The site on dihydrofolate reductase from Micrococcaceae posed a problem of mixed chemistry. Its helices and loops set prolines, aromatic rings and leucines beside charged side chains and backbone groups, so a partner had to cover nonpolar surface without stranding polar atoms. The candidate was a 91-residue minibinder. All structures and binding changes described here were predicted by computation, not observed.

Target sequence: MSAAGSPDGRELASQIGMVWAQTSQGVIGRDGTMPWHVPEDLKHFSALTTGHPVIMGRKTWESFPEKYRPLPGRTNIVVTRQEGWAGTPEAEGAVVVSSLDEALLESQFAPGNAMVWIVGGGEIYRQSMELADVAVVTVIDSDTDGDTYAPELGERWELASSEPDEGWLESKSGTNYRITTWRRTED

Starting binder sequence: MFELSKEELEKVLEEVVKEYPGFEELKEVLLKKLDELGPEEVFKDPSVIQALDIQFLFQPPEVFFKVLEELAKVNPGFKEQLEMYKEIYDD

Folding the sequences together gives this model.
């Protein structure tokens, strides 16, 4: 995959990131919702991804309220093998592709493609583990139950930073959280 | 703490939705959950929280805060929500 040219003539290769929030036990969802209230994480997600292409599966796309699809300020690339979906009203505003490889190629035509964010769901995260350079994971201090779980970062992933360095931030909602950044090592 | 008449809240929400149709889902979820849970628990319900967070995330800030200010005039729970989101927004 060739890098998009930059205004100063140097070649750029996209950095690929994954981003999600989970509880300490790995829960990312319950009945189609996030079973915690940390609005700071929503602001963080928006700040991290706005201005860059985002890649997601069809179910993640459909989990956003229809009137707010596509996510503003971001090229929304949706991976699905469902035939005919691209022609439906549900797909309006999405750049539809059939694989993660195609999504990465398509992202090279989008604004802000020096960084590309994978925003879910679980199947897309799983495919991305071997390709992504960074994972930004918010950890919510909650023991709530869930039916949807985060991917496990493999042995090749190392914690690069945590905000705060130690302990927790306290959301204005009262829930403790922290934001961790992980980078894949070369072995 | 004054208890909110559901009728007063519904009236304000109908005027809000008339001007800002994006708030329709918040109105529907909030009124349903208010019936089910009452005024002390409604703002802890996951679907109400999600509906508010979606508005916080996607509405222009001036619209979001204007709407919450109107709702706070008739519901003390919205005053708490307004203060929380304002602190987060102002960072």
């Amino acid at each position: 995959m060739s890098a998009a040219g930059s205004p100063d003539g140097r070649e750029l290769a996209s950095q690929i990131g994954m981003v999600w929030a989970q509880t300490s036990q790995g829960v990312i969802g319950r009945d189609g919702t996030m079973p915690w209230h940390v609005p700071e994480d929503l602001k963080h997600f928006s700040a991290l991804t706005t201005g860059h292409p985002v890649i997601m599966g069809r179910k993640t796309w459909e989990s956003f309220p229809e009137k707010y699809r596509p996510l503003p300020g971001r090229t929304n690339i949706v991976v699905t093998r469902q035939e005919g979906w691209a022609g439906t009203p549900e797909a309006e505003g999405a750049v539809v592709v059939s694989s993660l490889d195609e999504a990465l190629l398509e992202s090279q035509f989008a604004p802000g493609n020096a960084m590309v964010w994978i925003v879910g769901g679980g199947e897309i995260y799983r495919q991305s583990m071997e390709l992504a350079d960074v994972a930004v994971v918010t950890v919510i201090d909650s023991d709530t139950d869930g039916d949807t779980y985060a991917p496990e970062l493999g042995e090749r992933w190392e914690l690069a930073s945590s905000e705060p360095d130690e302990g927790w931030l306290e959301s204005k909602s009262g829930t403790n959280y922290r934001i961790t950044t992980w980078r894949r090592t070369e072995d | 703490m004054f208890e909110l008449s559901k009728e007063e809240l519904e009236k304000v929400l109908e005027e809000v939705v008339k001007e800002y149709p994006g708030f329709e889902e918040l109105k529907e979820v909030l009124l349903k959950k208010l019936d089910e849970l009452g005024p002390e628990e409604v703002f802890k319900d996951p679907s109400v929280i999600q509906a508010l967070d979606i508005q916080f995330l996607f509405q222009p800030p001036e619209v979001f805060f204007k709407v919450l200010e109107e709702l706070a005039k008739v519901n003390p729970g919205f005053k708490e929500q307004l203060e929380m989101y304002k602190e987060i927004y102002d960072d």

The binder initially met the target mainly through its third and fifth helices. Each round mutated the parent, the best design up to that point, and was judged against it.

The first round introduced Gln50→Asn in the third helix, where glutamine lay against the target's Thr33. Predicted binding held steady, and the parent was kept. The shorter amide only grazed Thr33, suggesting that this packing contributed little.

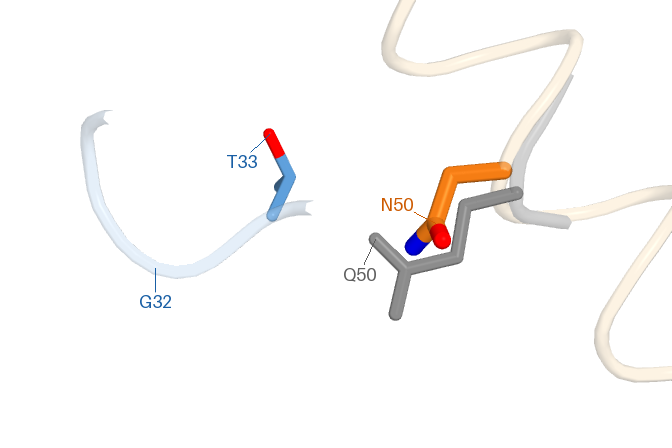
Gln50→Asn beside the target's Gly32 and Thr33, with the old side chain gray, the new one orange and target residues blue. Dashes in these pictures mark polar contacts in a single prediction; the text counts only contacts that most of the models share.

In the fifth helix, Ile88→Val altered a residue that touched the target's Pro39, Glu40, Lys43 and Lys172 and made a backbone hydrogen bond to Lys43. The mutation likely favored complex formation, and this variant became the parent. Valine kept the hydrogen bond and all the packing except that on Lys43, although the binder's Glu87 lost its salt bridge to Lys172. A smaller branched side chain may have fitted more comfortably.

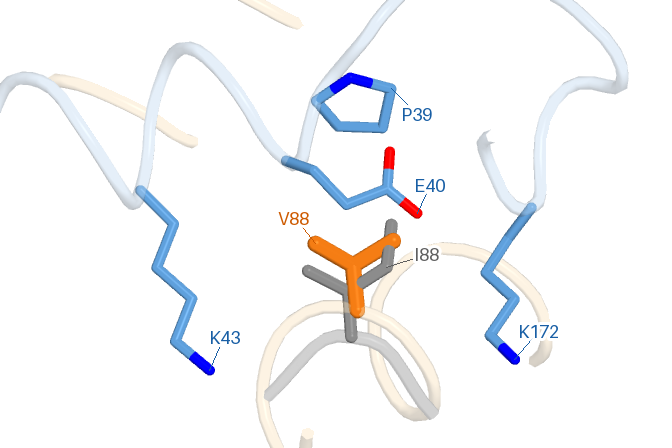
Ile88→Val among the target's Pro39, Glu40, Lys43 and Lys172.

Pro46→Met + Ile49→Leu came next, both in the third helix. The proline had no stable target contact, while the isoleucine rested on the target's His37. With the pair, predicted affinity rose sharply, and both were carried forward. Met46 reached Trp36 and His37, Leu49 stayed on His37, and the binder's Gln50 exchanged its Thr33 packing for a hydrogen bond to the Met34 backbone. Flexible methionine suits aromatic surfaces, and leucine favors helices, but neither mutation could be credited alone.

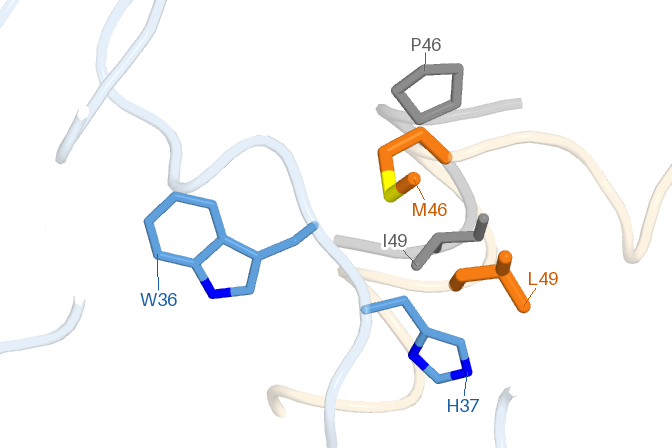
Pro46→Met + Ile49→Leu beside the target's Trp36 and His37.

Val88→Met replaced the valine lying against the target's Pro39, Glu40 and Lys172. The model gave much looser binding, and valine was retained. Methionine lost Lys172, and despite new contacts elsewhere, the binder's Phe56 left Pro39 and its Leu57 left Leu42. The longer chain may have shifted how the helices sat.

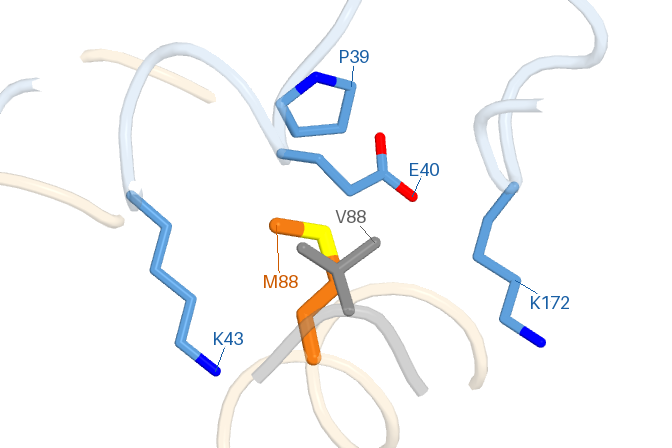
Val88→Met with the target's Pro39, Glu40, Lys43 and Lys172.

Val88→Thr put a hydroxyl in place of one methyl group of that same valine. This likely disfavored complex formation strongly, and the parent stood. Threonine also lost the target's Lys172, while the binder's Phe58 moved from Phe64 and Pro65 toward Pro72. Since threonine and valine are nearly the same shape, the position appeared to need nonpolar character as well as compactness.

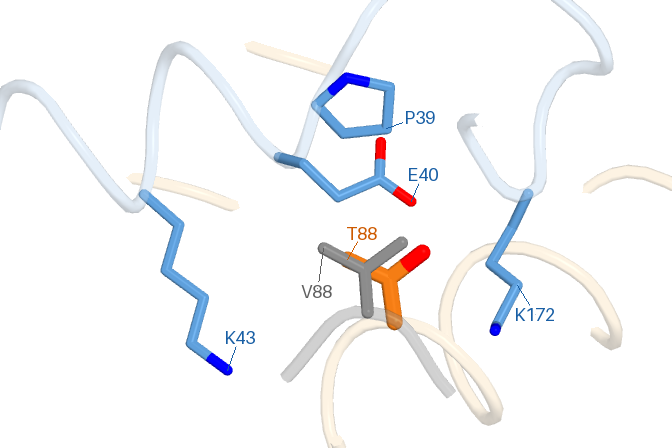
Val88→Thr with the target's Pro39, Glu40, Lys43 and Lys172.

Gln50→Met replaced the amide that now bonded to the backbone of the target's Met34. Computed affinity fell, so glutamine stayed. Methionine packed against Thr33, Met34 and Pro35 but could not make that bond, and the binder's Phe58 again left Phe64 and Pro65. In this parent, added packing apparently did not repay the lost polar contact.

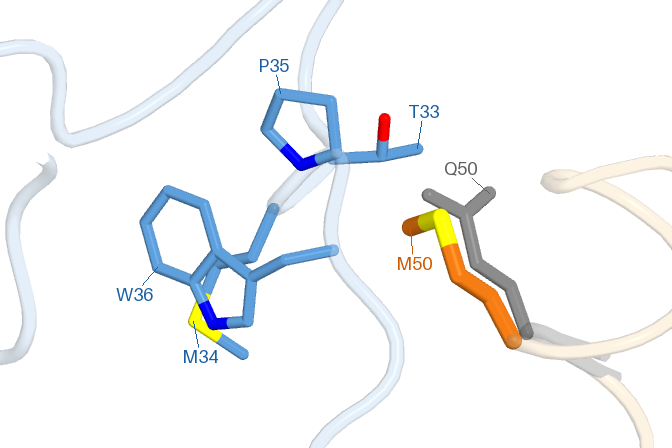
Gln50→Met along the target's Thr33, Met34, Pro35 and Trp36.

Tyr85→Asp changed a fifth-helix residue whose ring lay on the target's Pro39. Predicted binding was far looser, and the mutation was dropped. No reliable bound arrangement emerged. Aromatic rings pack well against proline, and a short carboxylate probably could not cover that surface.

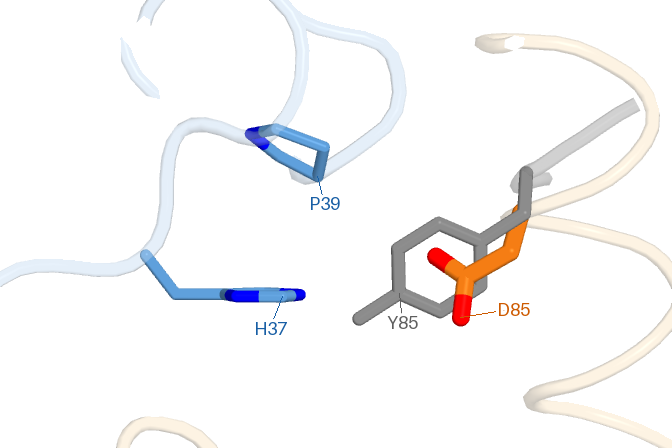
Tyr85→Asp near the target's His37 and Pro39.

In the second helix, Glu25→Ile replaced a residue with no lasting target contact. It likely left complex formation about the same and was not adopted. Isoleucine did reach the target's Pro65, but this apparently peripheral contact brought no clear benefit.

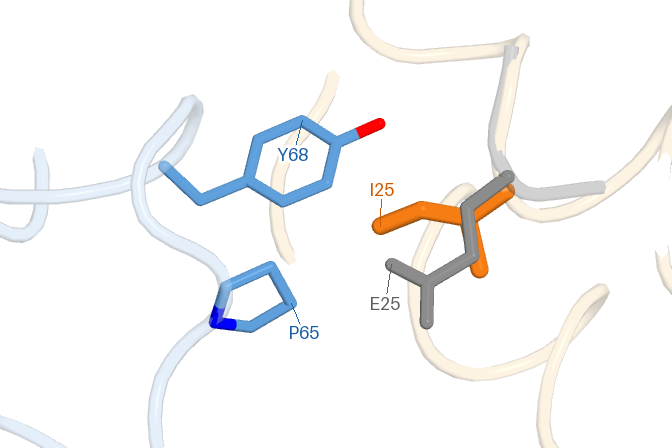
Glu25→Ile near the target's Pro65 and Tyr68.

Gln55→Glu + Phe56→His altered neighbors in the third helix, where glutamine hydrogen-bonded to the target's Tyr68 and phenylalanine packed on Pro39. Predicted affinity fell steeply, and the parent remained. The variant could not be placed with confidence. Glutamate adds charge and removes a hydrogen-bond donor, while histidine is less hydrophobic than phenylalanine, and this round alone could not separate the effects.

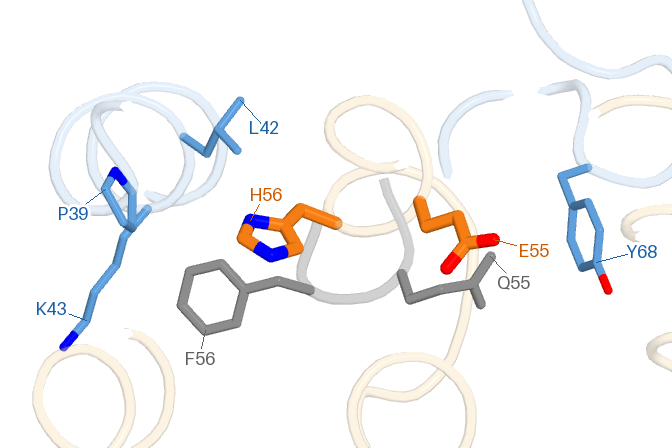
Gln55→Glu + Phe56→His with the target's Pro39, Leu42, Lys43 and Tyr68.

Gln55→Met + Val88→Ile replaced the same partner of the target's Tyr68, along with the valine beside Pro39, Glu40 and Lys172. Modelled binding was much looser, and neither mutation was kept. No dependable complex was found. Isoleucine had been accommodated in the starting design, so suspicion fell more on the loss of the Gln55 amide, though this was not isolated.

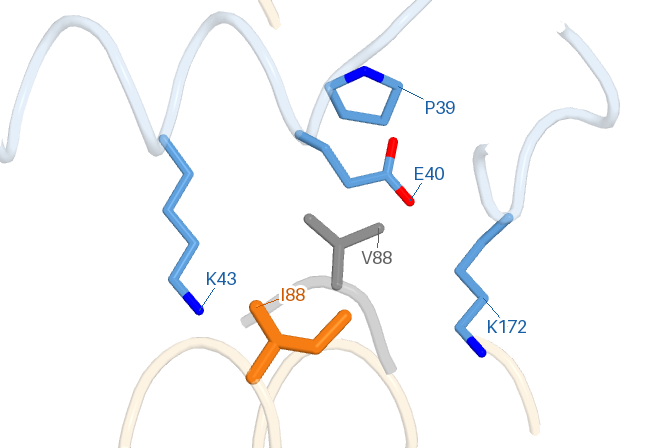
Val88→Ile, with the variant laid onto the earlier design's pose, beside the target's Pro39, Glu40, Lys43 and Lys172.

Gly22→Met + Val88→Trp changed a second-helix glycine, whose backbone bonded to the target's Tyr68, and once more the valine beside Pro39. The pair likely disfavored complex formation heavily and was set aside. The binding geometry became uncertain. Both mutations added bulk close to the target, and either could have caused crowding.

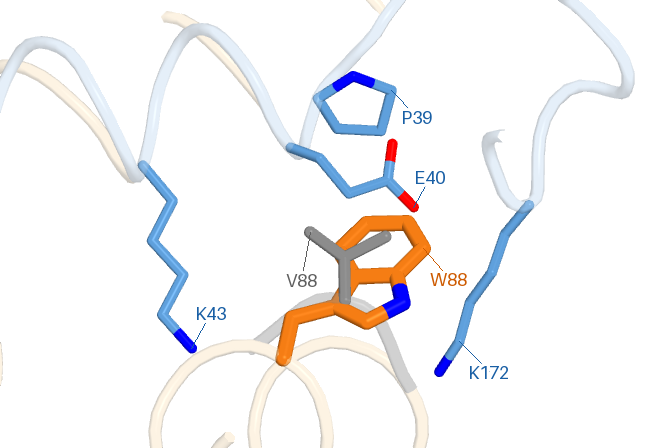
Val88→Trp among the target's Pro39, Glu40, Lys43 and Lys172.

Phe56→His was then made alone, at the ring lying on the target's Pro39. Predicted affinity rose, and the variant became the parent. Histidine touched both Pro39 and Leu42. The binder's Leu57 moved from Leu42 to Phe45, Gln50 gained a hydrogen bond to Thr33, and Tyr89 packed on Lys43, although Met46 and Asp53 lost packing on His37. The smaller ring may have let the helix settle differently. This result also implicated Gln55→Glu, alone or in combination, in the earlier pair's predicted loss.

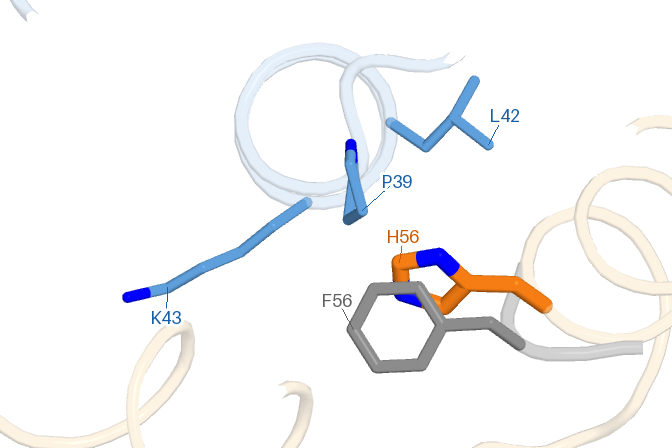
Phe56→His beside the target's Pro39, Leu42 and Lys43.

Asp53→His replaced a third-helix carboxylate that hydrogen-bonded to the target's His37 and lay against Leu42. Computed binding loosened greatly, and aspartate was retained. No trustworthy placement was obtained. A bulkier, largely neutral ring probably could not reproduce the short acid's pairing with His37.

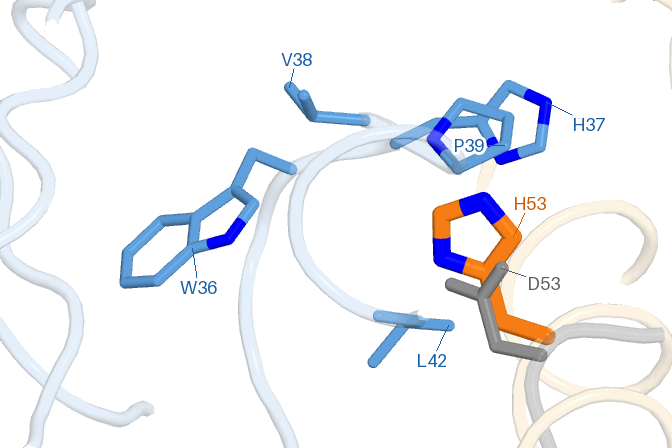
Asp53→His near the target's Trp36, His37, Pro39 and Leu42.

In the fifth helix, Met84→Phe altered a side chain touching the target's Pro39 and Lys172. It likely disfavored complex formation by a wide margin, and the parent was unchanged. Phenylalanine kept those contacts and added Ser173, while the binder's Gln50 lost its bond to Thr33. The contacts did not readily explain so large an effect.

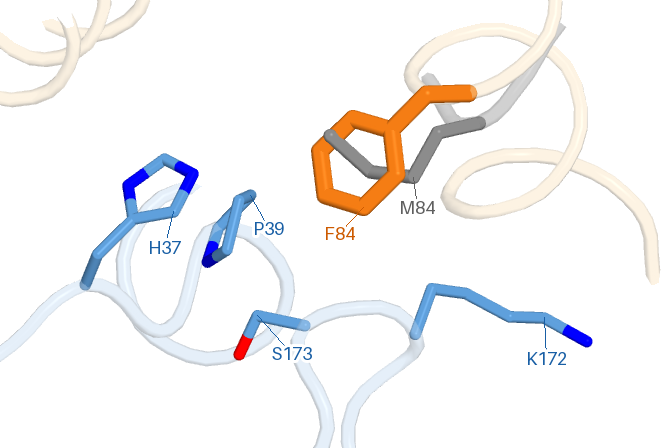
Met84→Phe with the target's His37, Pro39, Lys172 and Ser173.

Phe58→Ser + Pro60→Phe changed a third-helix ring nestled against the target's Phe64, Pro65, Tyr68 and Leu71, and a loop proline with no persistent target contact. Predicted affinity dropped sharply, and both mutations were discarded. The model found no convincing complex. Serine would leave that hydrophobic patch uncovered, a plausible cause, although removing proline could also have disturbed the loop.

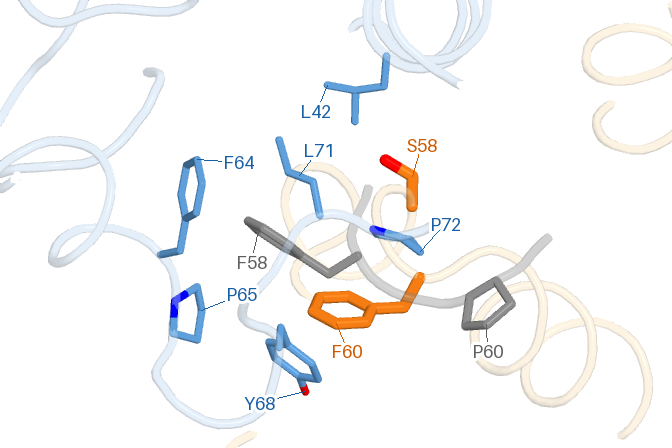
Phe58→Ser + Pro60→Phe, laid onto the earlier design's pose, near the target's Phe64, Pro65, Tyr68 and Leu71.

Glu24→Gln + Tyr89→Phe altered a second-helix glutamate that brushed the target's Lys67 and a fifth-helix tyrosine resting on Lys43. Predicted binding was far looser, and the parent was kept. No credible bound structure resulted. The mutations removed a charge and a hydroxyl, each near a lysine, but the parent's contacts did not account for the size of the loss.

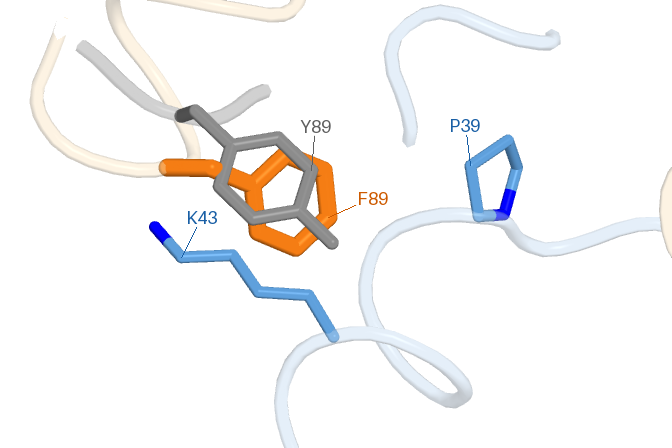
Tyr89→Phe, with the variant laid onto the earlier design's pose, near the target's Pro39 and Lys43.

The best design therefore carried Pro46→Met + Ile49→Leu + Phe56→His + Ile88→Val. It was predicted to bind far better than the start, with a confidently modelled interface in which the binder's Glu87 again formed a salt bridge to Lys172.

Final binder sequence: MFELSKEELEKVLEEVVKEYPGFEELKEVLLKKLDELGPEEVFKDMSVLQALDIQHLFQPPEVFFKVLEELAKVNPGFKEQLEMYKEVYDD

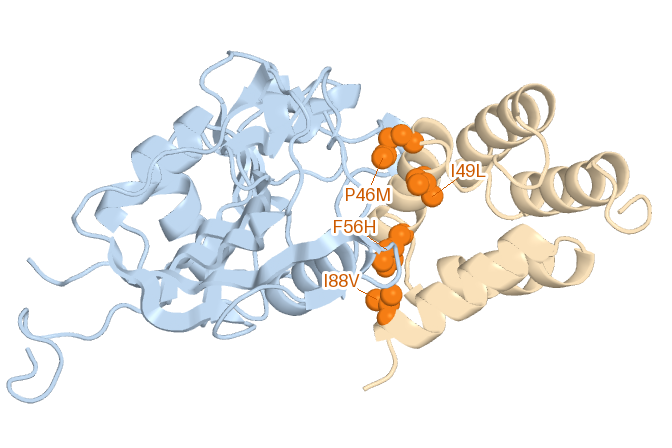
The final complex, with the target pale blue, the binder pale orange and side chains that differ from the start shown as orange spheres.

The predictions favored a third helix that alternated nonpolar packing with specific polar contacts. The binder's Met46 and Leu49, supported only as a pair, covered the target's Trp36 and His37. Its Ile54, Leu57 and Phe58 supplied hydrophobic surface for Phe45 and the patch from Phe64 to Leu71, and histidine was preferred to phenylalanine at position 56, against Pro39 and Leu42. Hydrogen bonds came from an amide at 50 to Thr33 and Met34, a short acid at 53 to His37, and an amide at 55 to Tyr68.

On the fifth helix, the predictions favored flexible methionine at 84, an aromatic ring at 85 over the target's Pro39, and compact, nonpolar valine at 88. They argued against added bulk at 84 or 88, a hydroxyl at 88, a carboxylate at 85, and replacing Asp53 with histidine or Gln50 with methionine. On the weaker evidence of paired mutations, the binder's Gly22, Gln55, Phe58 and Tyr89 were also best left in place. Extra contact alone did not promise a predicted gain, whereas matching size and polarity to each patch was the better guide.